Designing a nanobody against a phosphopantetheine attachment protein

This site on a phosphopantetheine attachment protein from Paenibacillus elgii mixes acidic side chains, aromatic rings and loops with exposed backbone. A binder has to cover the oily parts without leaving polar groups short of partners. All structures and outcomes here come from computer prediction, and none is measured.

Target sequence: MLEERKDIRDSVLQILKEIISVDDAINRDDFLGEHGLDSIKAVSLIVSLEEHFDITFDDGELLFENFSSINNIQEMINKKFEDKSF

Starting nanobody: QVQLVETGGGLVQAGGSLRLSCVASGGTSSIAKVGWFRQAPGKERDFVAGILIRNGITYYQDSVKGRFTISRDNAKNTVYLQMNSLKPEDTAVYYCKAQIKSLRTGRIVDDVWGRGTLVTVSS

The two are predicted to dock like this:
């Protein structure tokens, strides 16, 4: 089984499939609200992302618009990897 | 306390390869992520690559994709950076950083840096 070369997008998509109705054809910029993501499901998404990626979103980052597309979600996660603060 | 030590830096010709090691000691079960950063002379420290310790998910700066590979050996508490096709622009001090999570809450609570290892790529 090939377990190691998972990128962030593939993991985000797998998490989204567990929460809303999306498939592999979804575009990175598509508005997830049109695919069933509402405020309640966004909480589930945030919890799953924090668990899966071992990240902690700051209170100021917990805005629905930050999680409204795969590209938005990926950007949020990228920032956690790129953080160079001491 | 988590401590990180980088090794494997040195002088290499353009097109060559080096493997850096980041060896962790102390409370290593609290390490959530390890990242490599680099600082060229006169520049800010910049992200290079990162890996999640739990599941092996990786992320790379665009300029190193396809040339650098980050990996881990959890039994040795070591994260590696394999650097291939090196360019003079890769010359920098390379640092590893560990993001530390609270084992009680699971939240990221601290960062630890290594002291750095110098990589010089000559043309």
């Amino acid at each position: 089984m090939l377990e190691e070369r998972k990128d962030i997008r593939d993991s985000v998509l797998q998490i989204l499939k567990e929460i809303i109705s999306v498939d592999d054809a979804i575009n990175r910029d598509d508005f997830l609200g049109e695919h069933g993501l509402d405020s309640i499901k966004a909480v589930s998404l945030i919890v799953s992302l924090e668990e899966h990626f071992d990240i902690t979103f700051d209170d100021g980052e917990l805005l629905f618009e930050n999680f409204s597309s795969i590209n938005n979600i990926q950007e949020m996660i990228n920032k956690k990897f790129e953080d160079k603060s001491f | 306390q988590v401590q990180l030590v980088e090794t494997g830096g040195g002088l290499v010709q353009a097109g060559g390869s080096l493997r850096l090691s980041c060896v962790a000691s102390g409370g290593t079960s609290s390490i959530a992520k390890v990242g490599w950063f680099r600082q060229a002379p006169g520049k800010e420290r910049d992200f290079v690559a990162g890996i999640l310790i739990r599941n092996g998910i990786t992320y790379y700066q665009d300029s190193v994709k396809g040339r650098f590979t980050i990996s881990r050996d959890n039994a040795k508490n070591t994260v590696y950076l394999q650097m291939n096709s090196l360019k003079p622009e890769d010359t920098a001090v390379y640092y590893c950083k560990a993001q530390i999570k609270s084992l009680r809450t699971g939240r990221i609570v601290d960062d630890v840096w290594g002291r750095g290892t110098l990589v010089t790529v000559s043309s």

Residues are numbered sequentially along each chain, not by an antibody scheme. Each variant is compared with the template, the best design so far, and all substitutions are in the binder.

1. What does I to N at position 108 do? This CDR3 isoleucine hydrogen-bonds through its backbone to target T56. The variant is a far poorer predicted binder, with no reliable placement on the target. Asparagine has the same backbone groups, so the nonpolar side chain probably matters too. The starting design remains the template.

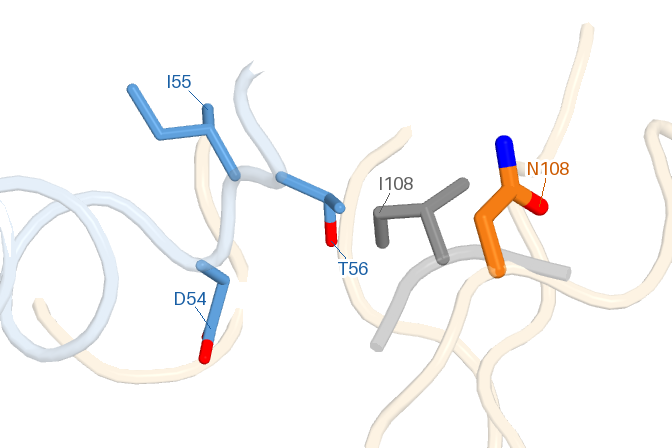
I to N at position 108, overlaid on the earlier pose near target D54, I55 and T56, with the old side chain gray, the new one orange and target residues blue. In every panel, a dashed line is a polar contact in that particular model; the description keeps to bonds found in a majority of the models.

2. What about R to S at position 54 with K to V at position 97? In CDR2, R54 forms a salt bridge with target D54 and bonds to the backbone of E51 and H52; in CDR3, K97 bonds to the target backbone at D83. The pair is predicted to bind far worse, and its pose is uncertain. Removing two long, positive donors beside acidic residues is a plausible cause, though their shares are unknown.

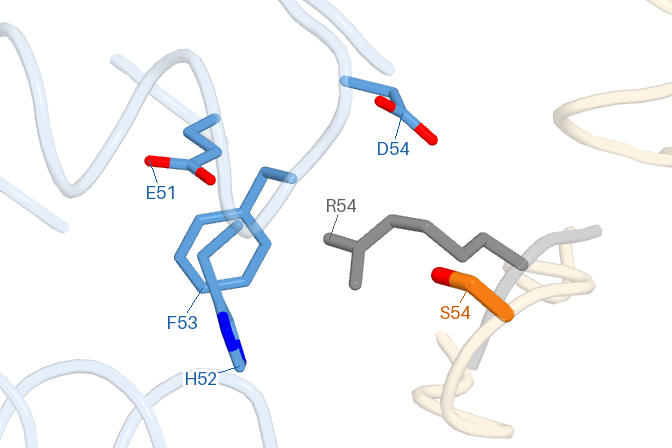
R to S at position 54, with target E51, H52, F53 and D54.

3. How does L to Y at position 52 fare with R to S at position 107? L52 in CDR2 rests against target F53 and F81, while R107 in CDR3 grazes target T56. Predicted binding is much worse, with no dependable pose. Tyrosine may crowd the phenylalanines, or the lost charge may matter.

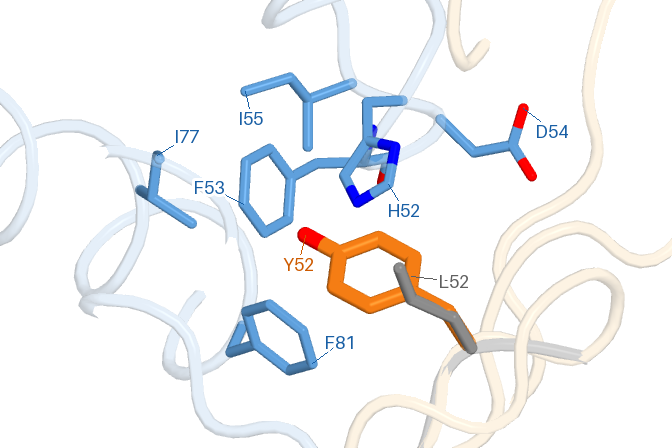
L to Y at position 52, overlaid on the earlier pose near target H52, F53, D54, I55, I77 and F81.

4. What follows from I to V at position 51 and R to K at position 54? I51 in CDR2 only brushes target F81, and R54 engages target E51, H52 and D54. This variant is a better predicted binder and becomes the template. K54 keeps the salt bridge and the E51 bond, loses the H52 bond and lies closer against D54; V51 stays peripheral. Binder I57 gains contact with target D7, while L52 loses F81. Lysine may fit the acidic patch more neatly, but neither substitution is tested alone.

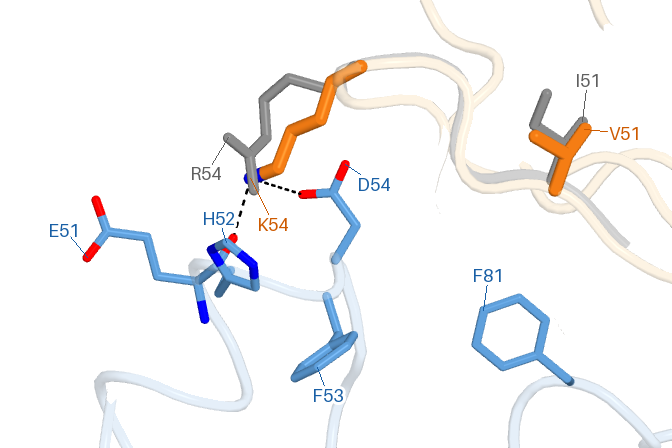
R to K at position 54 and I to V at position 51, with target E51, H52, F53, D54 and F81.

5. What happens with V to F at position 51 and K to V at position 101? V51 skims target F81, and K101 in CDR3 forms another salt bridge with target D54. The variant is predicted to bind much worse and has no trustworthy pose. Valine cannot make that bridge, and a bulky ring may also disturb CDR2.

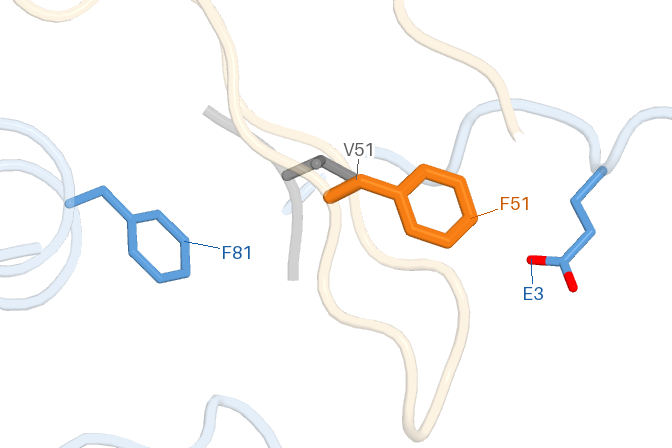
V to F at position 51, with target E3 and F81.

6. How do G to Q at position 50 and I to L at position 108 compare? G50, at the base of CDR2, has marginal contact with target F81, and I108 now lies against target D54. The result is a far poorer predicted binder whose placement is unresolved. There may be no room for glutamine, or leucine's different branching may fit badly.

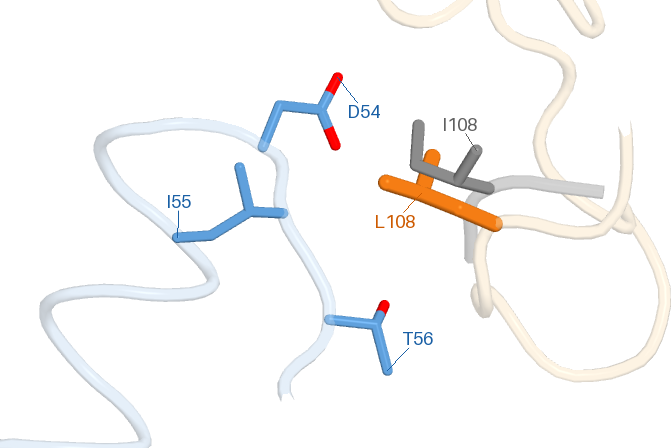
I to L at position 108, with target D54, I55 and T56.

7. What does T to Q at position 58 change? This CDR2 threonine lightly touches target K6, D7 and I8. Predicted binding is about the same, so the template stays. Q58 makes a backbone-to-backbone hydrogen bond with K6, while binder R45 loses contact with target F86. The new bond needs no particular side chain, which may explain why glutamine adds nothing.

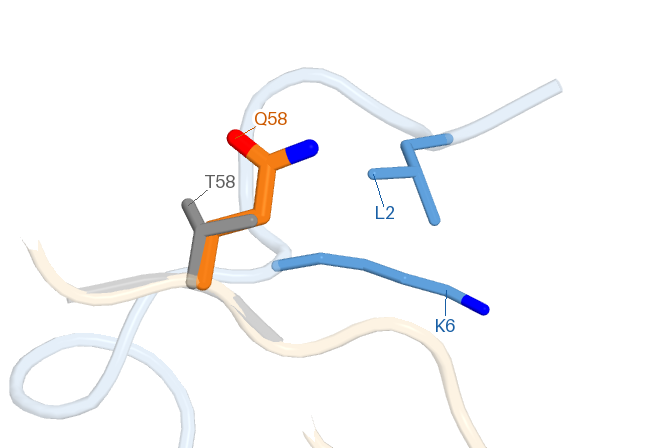
T to Q at position 58, with target L2 and K6.

8. What comes of Y to H at position 59 with D to S at position 111? Y59 in CDR2 covers target I8, N78, F81 and E82, bonding to N78 and E82; D111 in CDR3 sits near the like charge of target D83. The pair is predicted to bind better and is carried forward. H59 covers the same residues and keeps the E82 bond, while S111 and K97 gain bonds to the target backbone at S85. A few contacts go, including binder D46's salt bridge to target K84. Relief of repulsion is a likely contributor, though histidine may help too.

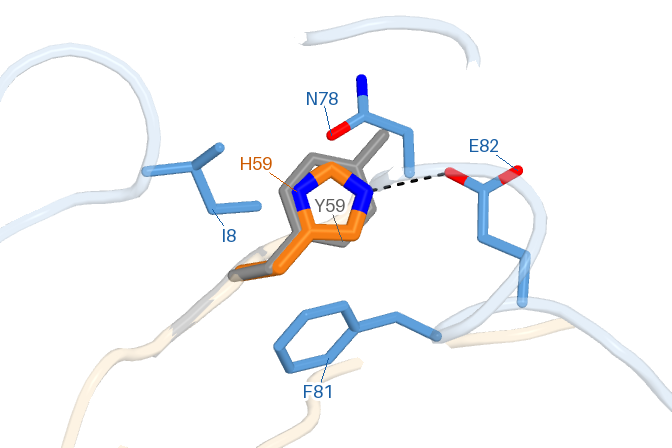
Y to H at position 59, with target I8, N78, F81 and E82.

9. What about swapping K to R at position 97 and R to K at position 107? K97 bonds to the target backbone at D83 and S85, and R107 leans on target T56. This is a poorer predicted binder. R97 bonds to the backbone of target F81, D83 and F86, while K107 scarcely reaches T56. Binder Q99 moves from target K80 to F86, K33 loses its bond to target F53, and I108 leaves target D54. Preserving charge seems insufficient when the surrounding contacts shift.

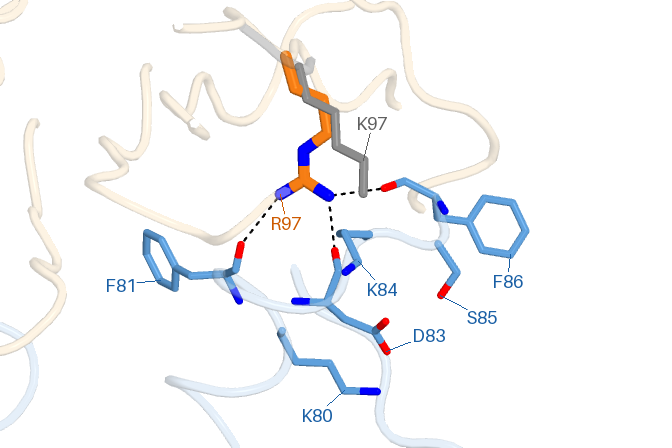
K to R at position 97, with target K80, F81, D83, K84, S85 and F86.

10. What is the effect of L to V at position 52? Of the two target phenylalanines, the template's leucine rests only on F53. The variant is a better predicted binder and takes over as template. V52 meets both F53 and F81, and binder N55 gains a backbone bond to target K6. The shorter side chain probably lets CDR2 settle closer.

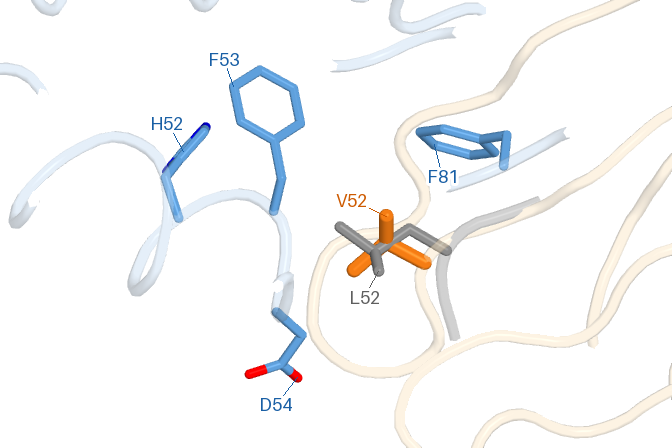
L to V at position 52, with target H52, F53, D54 and F81.

11. How does R to E at position 107 fare? The arginine lies against target T56. The variant is predicted to bind far worse. Glutamate still touches T56, so the contacts do not explain the drop. Repulsion from nearby acids such as target E50 is a reasonable inference.

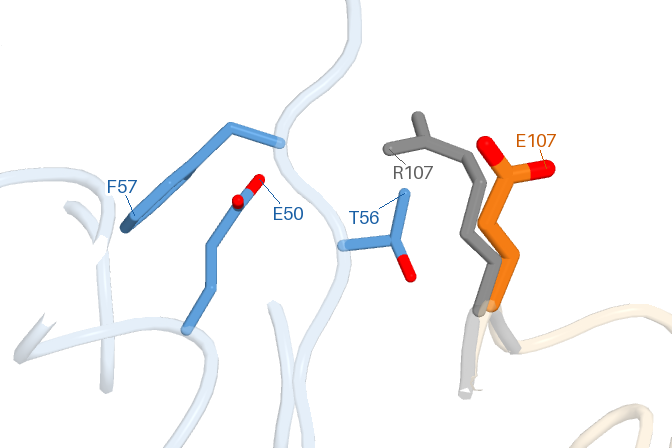
R to E at position 107, with target E50, T56 and F57.

12. What does I to W at position 57 bring? This CDR2 isoleucine nestles among target I8, H52 and F53. Predicted binding becomes much worse, and no convincing pose emerges. The hollow probably suits a compact aliphatic group better than a broad, rigid ring.

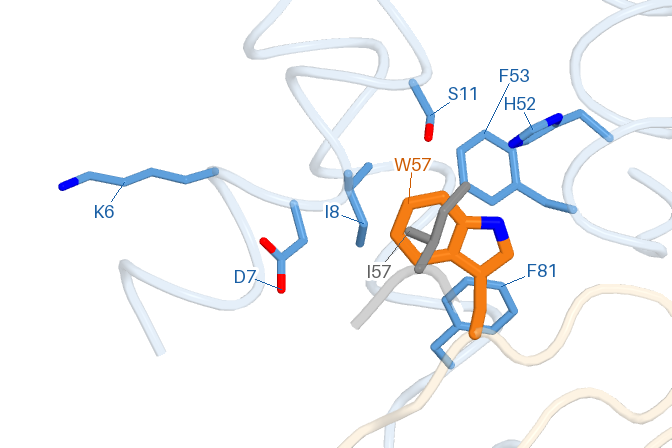
I to W at position 57, with target K6, D7, I8, S11, H52, F53 and F81.

13. What results from V to A at position 51 with I to L at position 108? V51 grazes target F81, while I108 now spans target D54, I55 and T56, with a backbone bond to T56. The pair makes a far poorer predicted binder. A51 brushes target E4 and F81, and L108 keeps only I55. Bonds from binder K33, N55 and Q99 also vanish. Isoleucine's shape may hold CDR3 in place, although alanine could share responsibility.

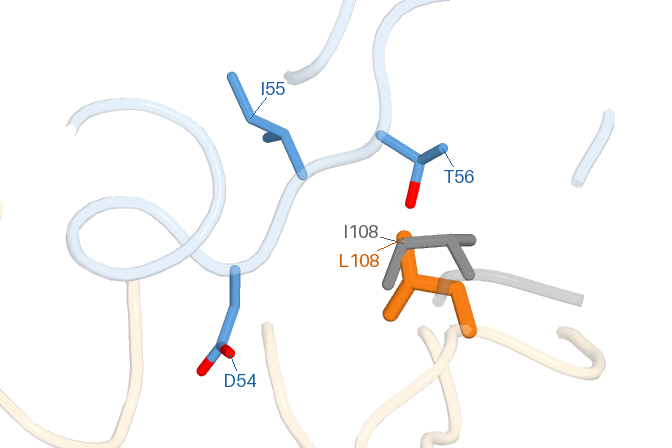
I to L at position 108, with target D54, I55 and T56.

14. What about I to H at position 57 with R to G at position 107? I57 contacts target I8, H52 and F53, and R107 contacts target T56. This variant is predicted to bind much worse, with its position in doubt. A polar ring may suit the hollow poorly, while glycine removes a charge and may loosen CDR3.

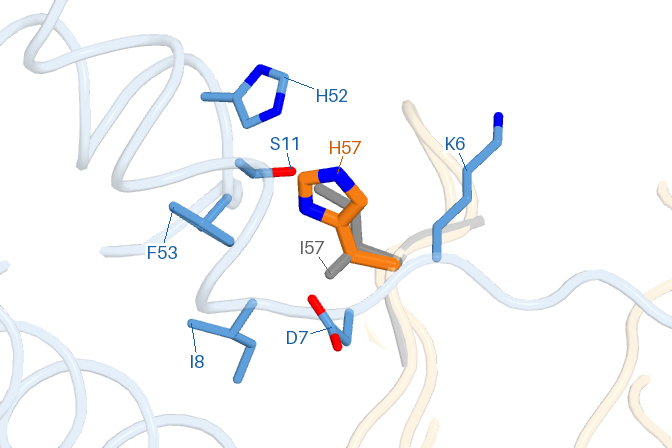
I to H at position 57, overlaid on the earlier pose near target K6, D7, I8, S11, H52 and F53.

15. How do G to K at position 50 and G to Y at position 56 turn out? These CDR2 glycines just reach target F81 and K6, respectively. The outcome is a much poorer predicted binder without a credible pose. Either glycine may provide clearance or a backbone shape that larger residues cannot.

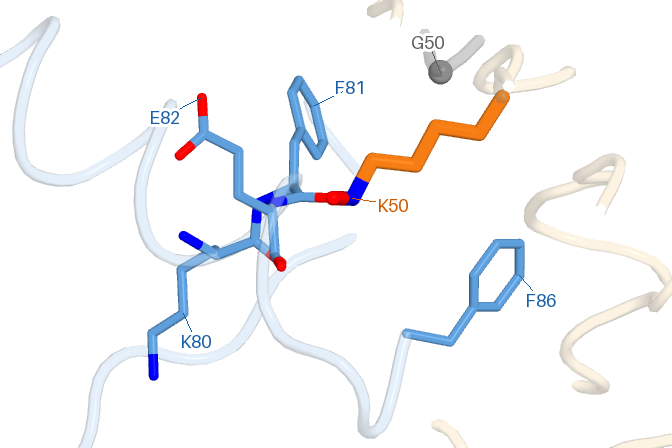
G to K at position 50, with target K80, F81, E82 and F86.

16. What follows from K to R at position 97 and S to R at position 111? K97 bonds to the target backbone at D83 and S85, and S111 at S85. Together they are predicted to bind far worse. Both arginines bond to and lie against target F86, and R111 also holds S85. Framework residue F37 trades target E82, D83 and K84 for F86, suggesting that the larger side chains pull the target's tail out of position.

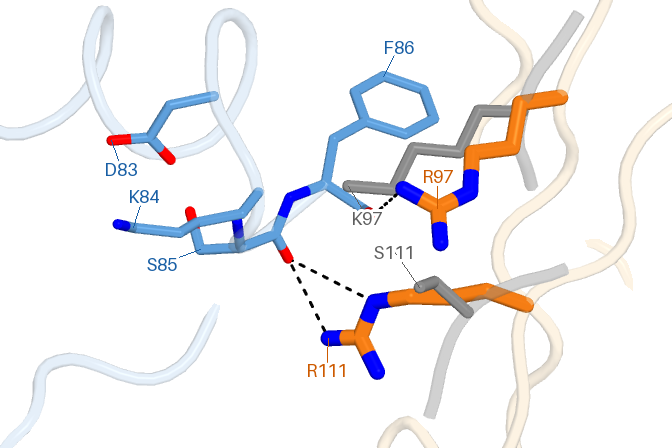
K to R at position 97 and S to R at position 111, with target D83, K84, S85 and F86.

17. What does I to Y at position 57 do? The isoleucine sits between target I8, H52 and F53. Here the predicted binding is far worse, and the complex cannot be placed reliably. As with tryptophan and histidine, a flat ring seems a poor match for this space.

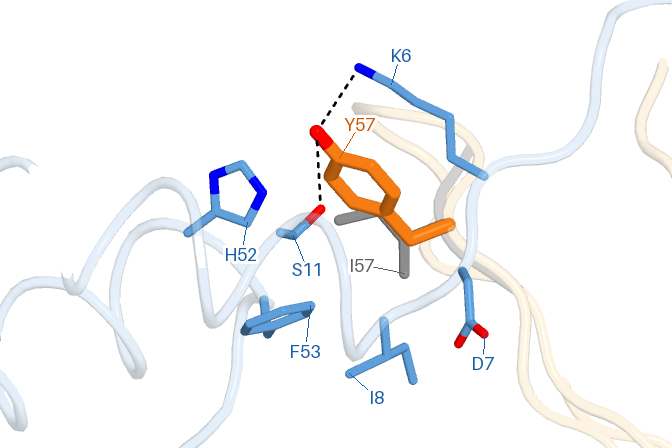
I to Y at position 57, with target K6, D7, I8, S11, H52 and F53.

The best design overall is variant 10, a far better predicted binder than the start, with a confidently modelled interface. It carries V51, V52, K54, H59 and S111.

Final nanobody: QVQLVETGGGLVQAGGSLRLSCVASGGTSSIAKVGWFRQAPGKERDFVAGVVIKNGITHYQDSVKGRFTISRDNAKNTVYLQMNSLKPEDTAVYYCKAQIKSLRTGRIVDSVWGRGTLVTVSS

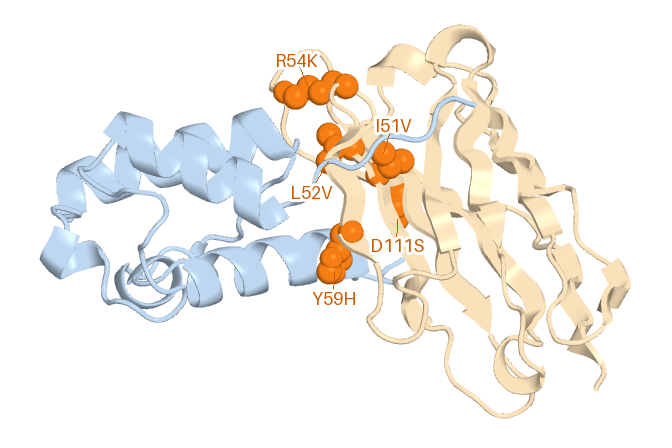
The final complex, with the target pale blue, the binder pale orange and side chains that differ from the start as orange spheres.

The predictions favor compact, branched, nonpolar side chains on the binder: V52 against target F53 and F81, I57 among target I8, H52 and F53, and probably I108 along target D54 to T56. They also favor positive charge around target D54, supplied by K54 and K101, and keeping R107 beside target T56.

Toward the target's tail, the favored design uses H59 at E82, K97 and a small, neutral S111 to bond with the backbone, and framework F37, F47 and W113 to cover the surface. Several of these preferences rest on paired substitutions, and the framework is untested. The predictions argue most clearly against large rings at binder position 57, glutamate at 107 and asparagine at 108, and more tentatively against bulk at 50 to 52 or arginine at 97 and 111.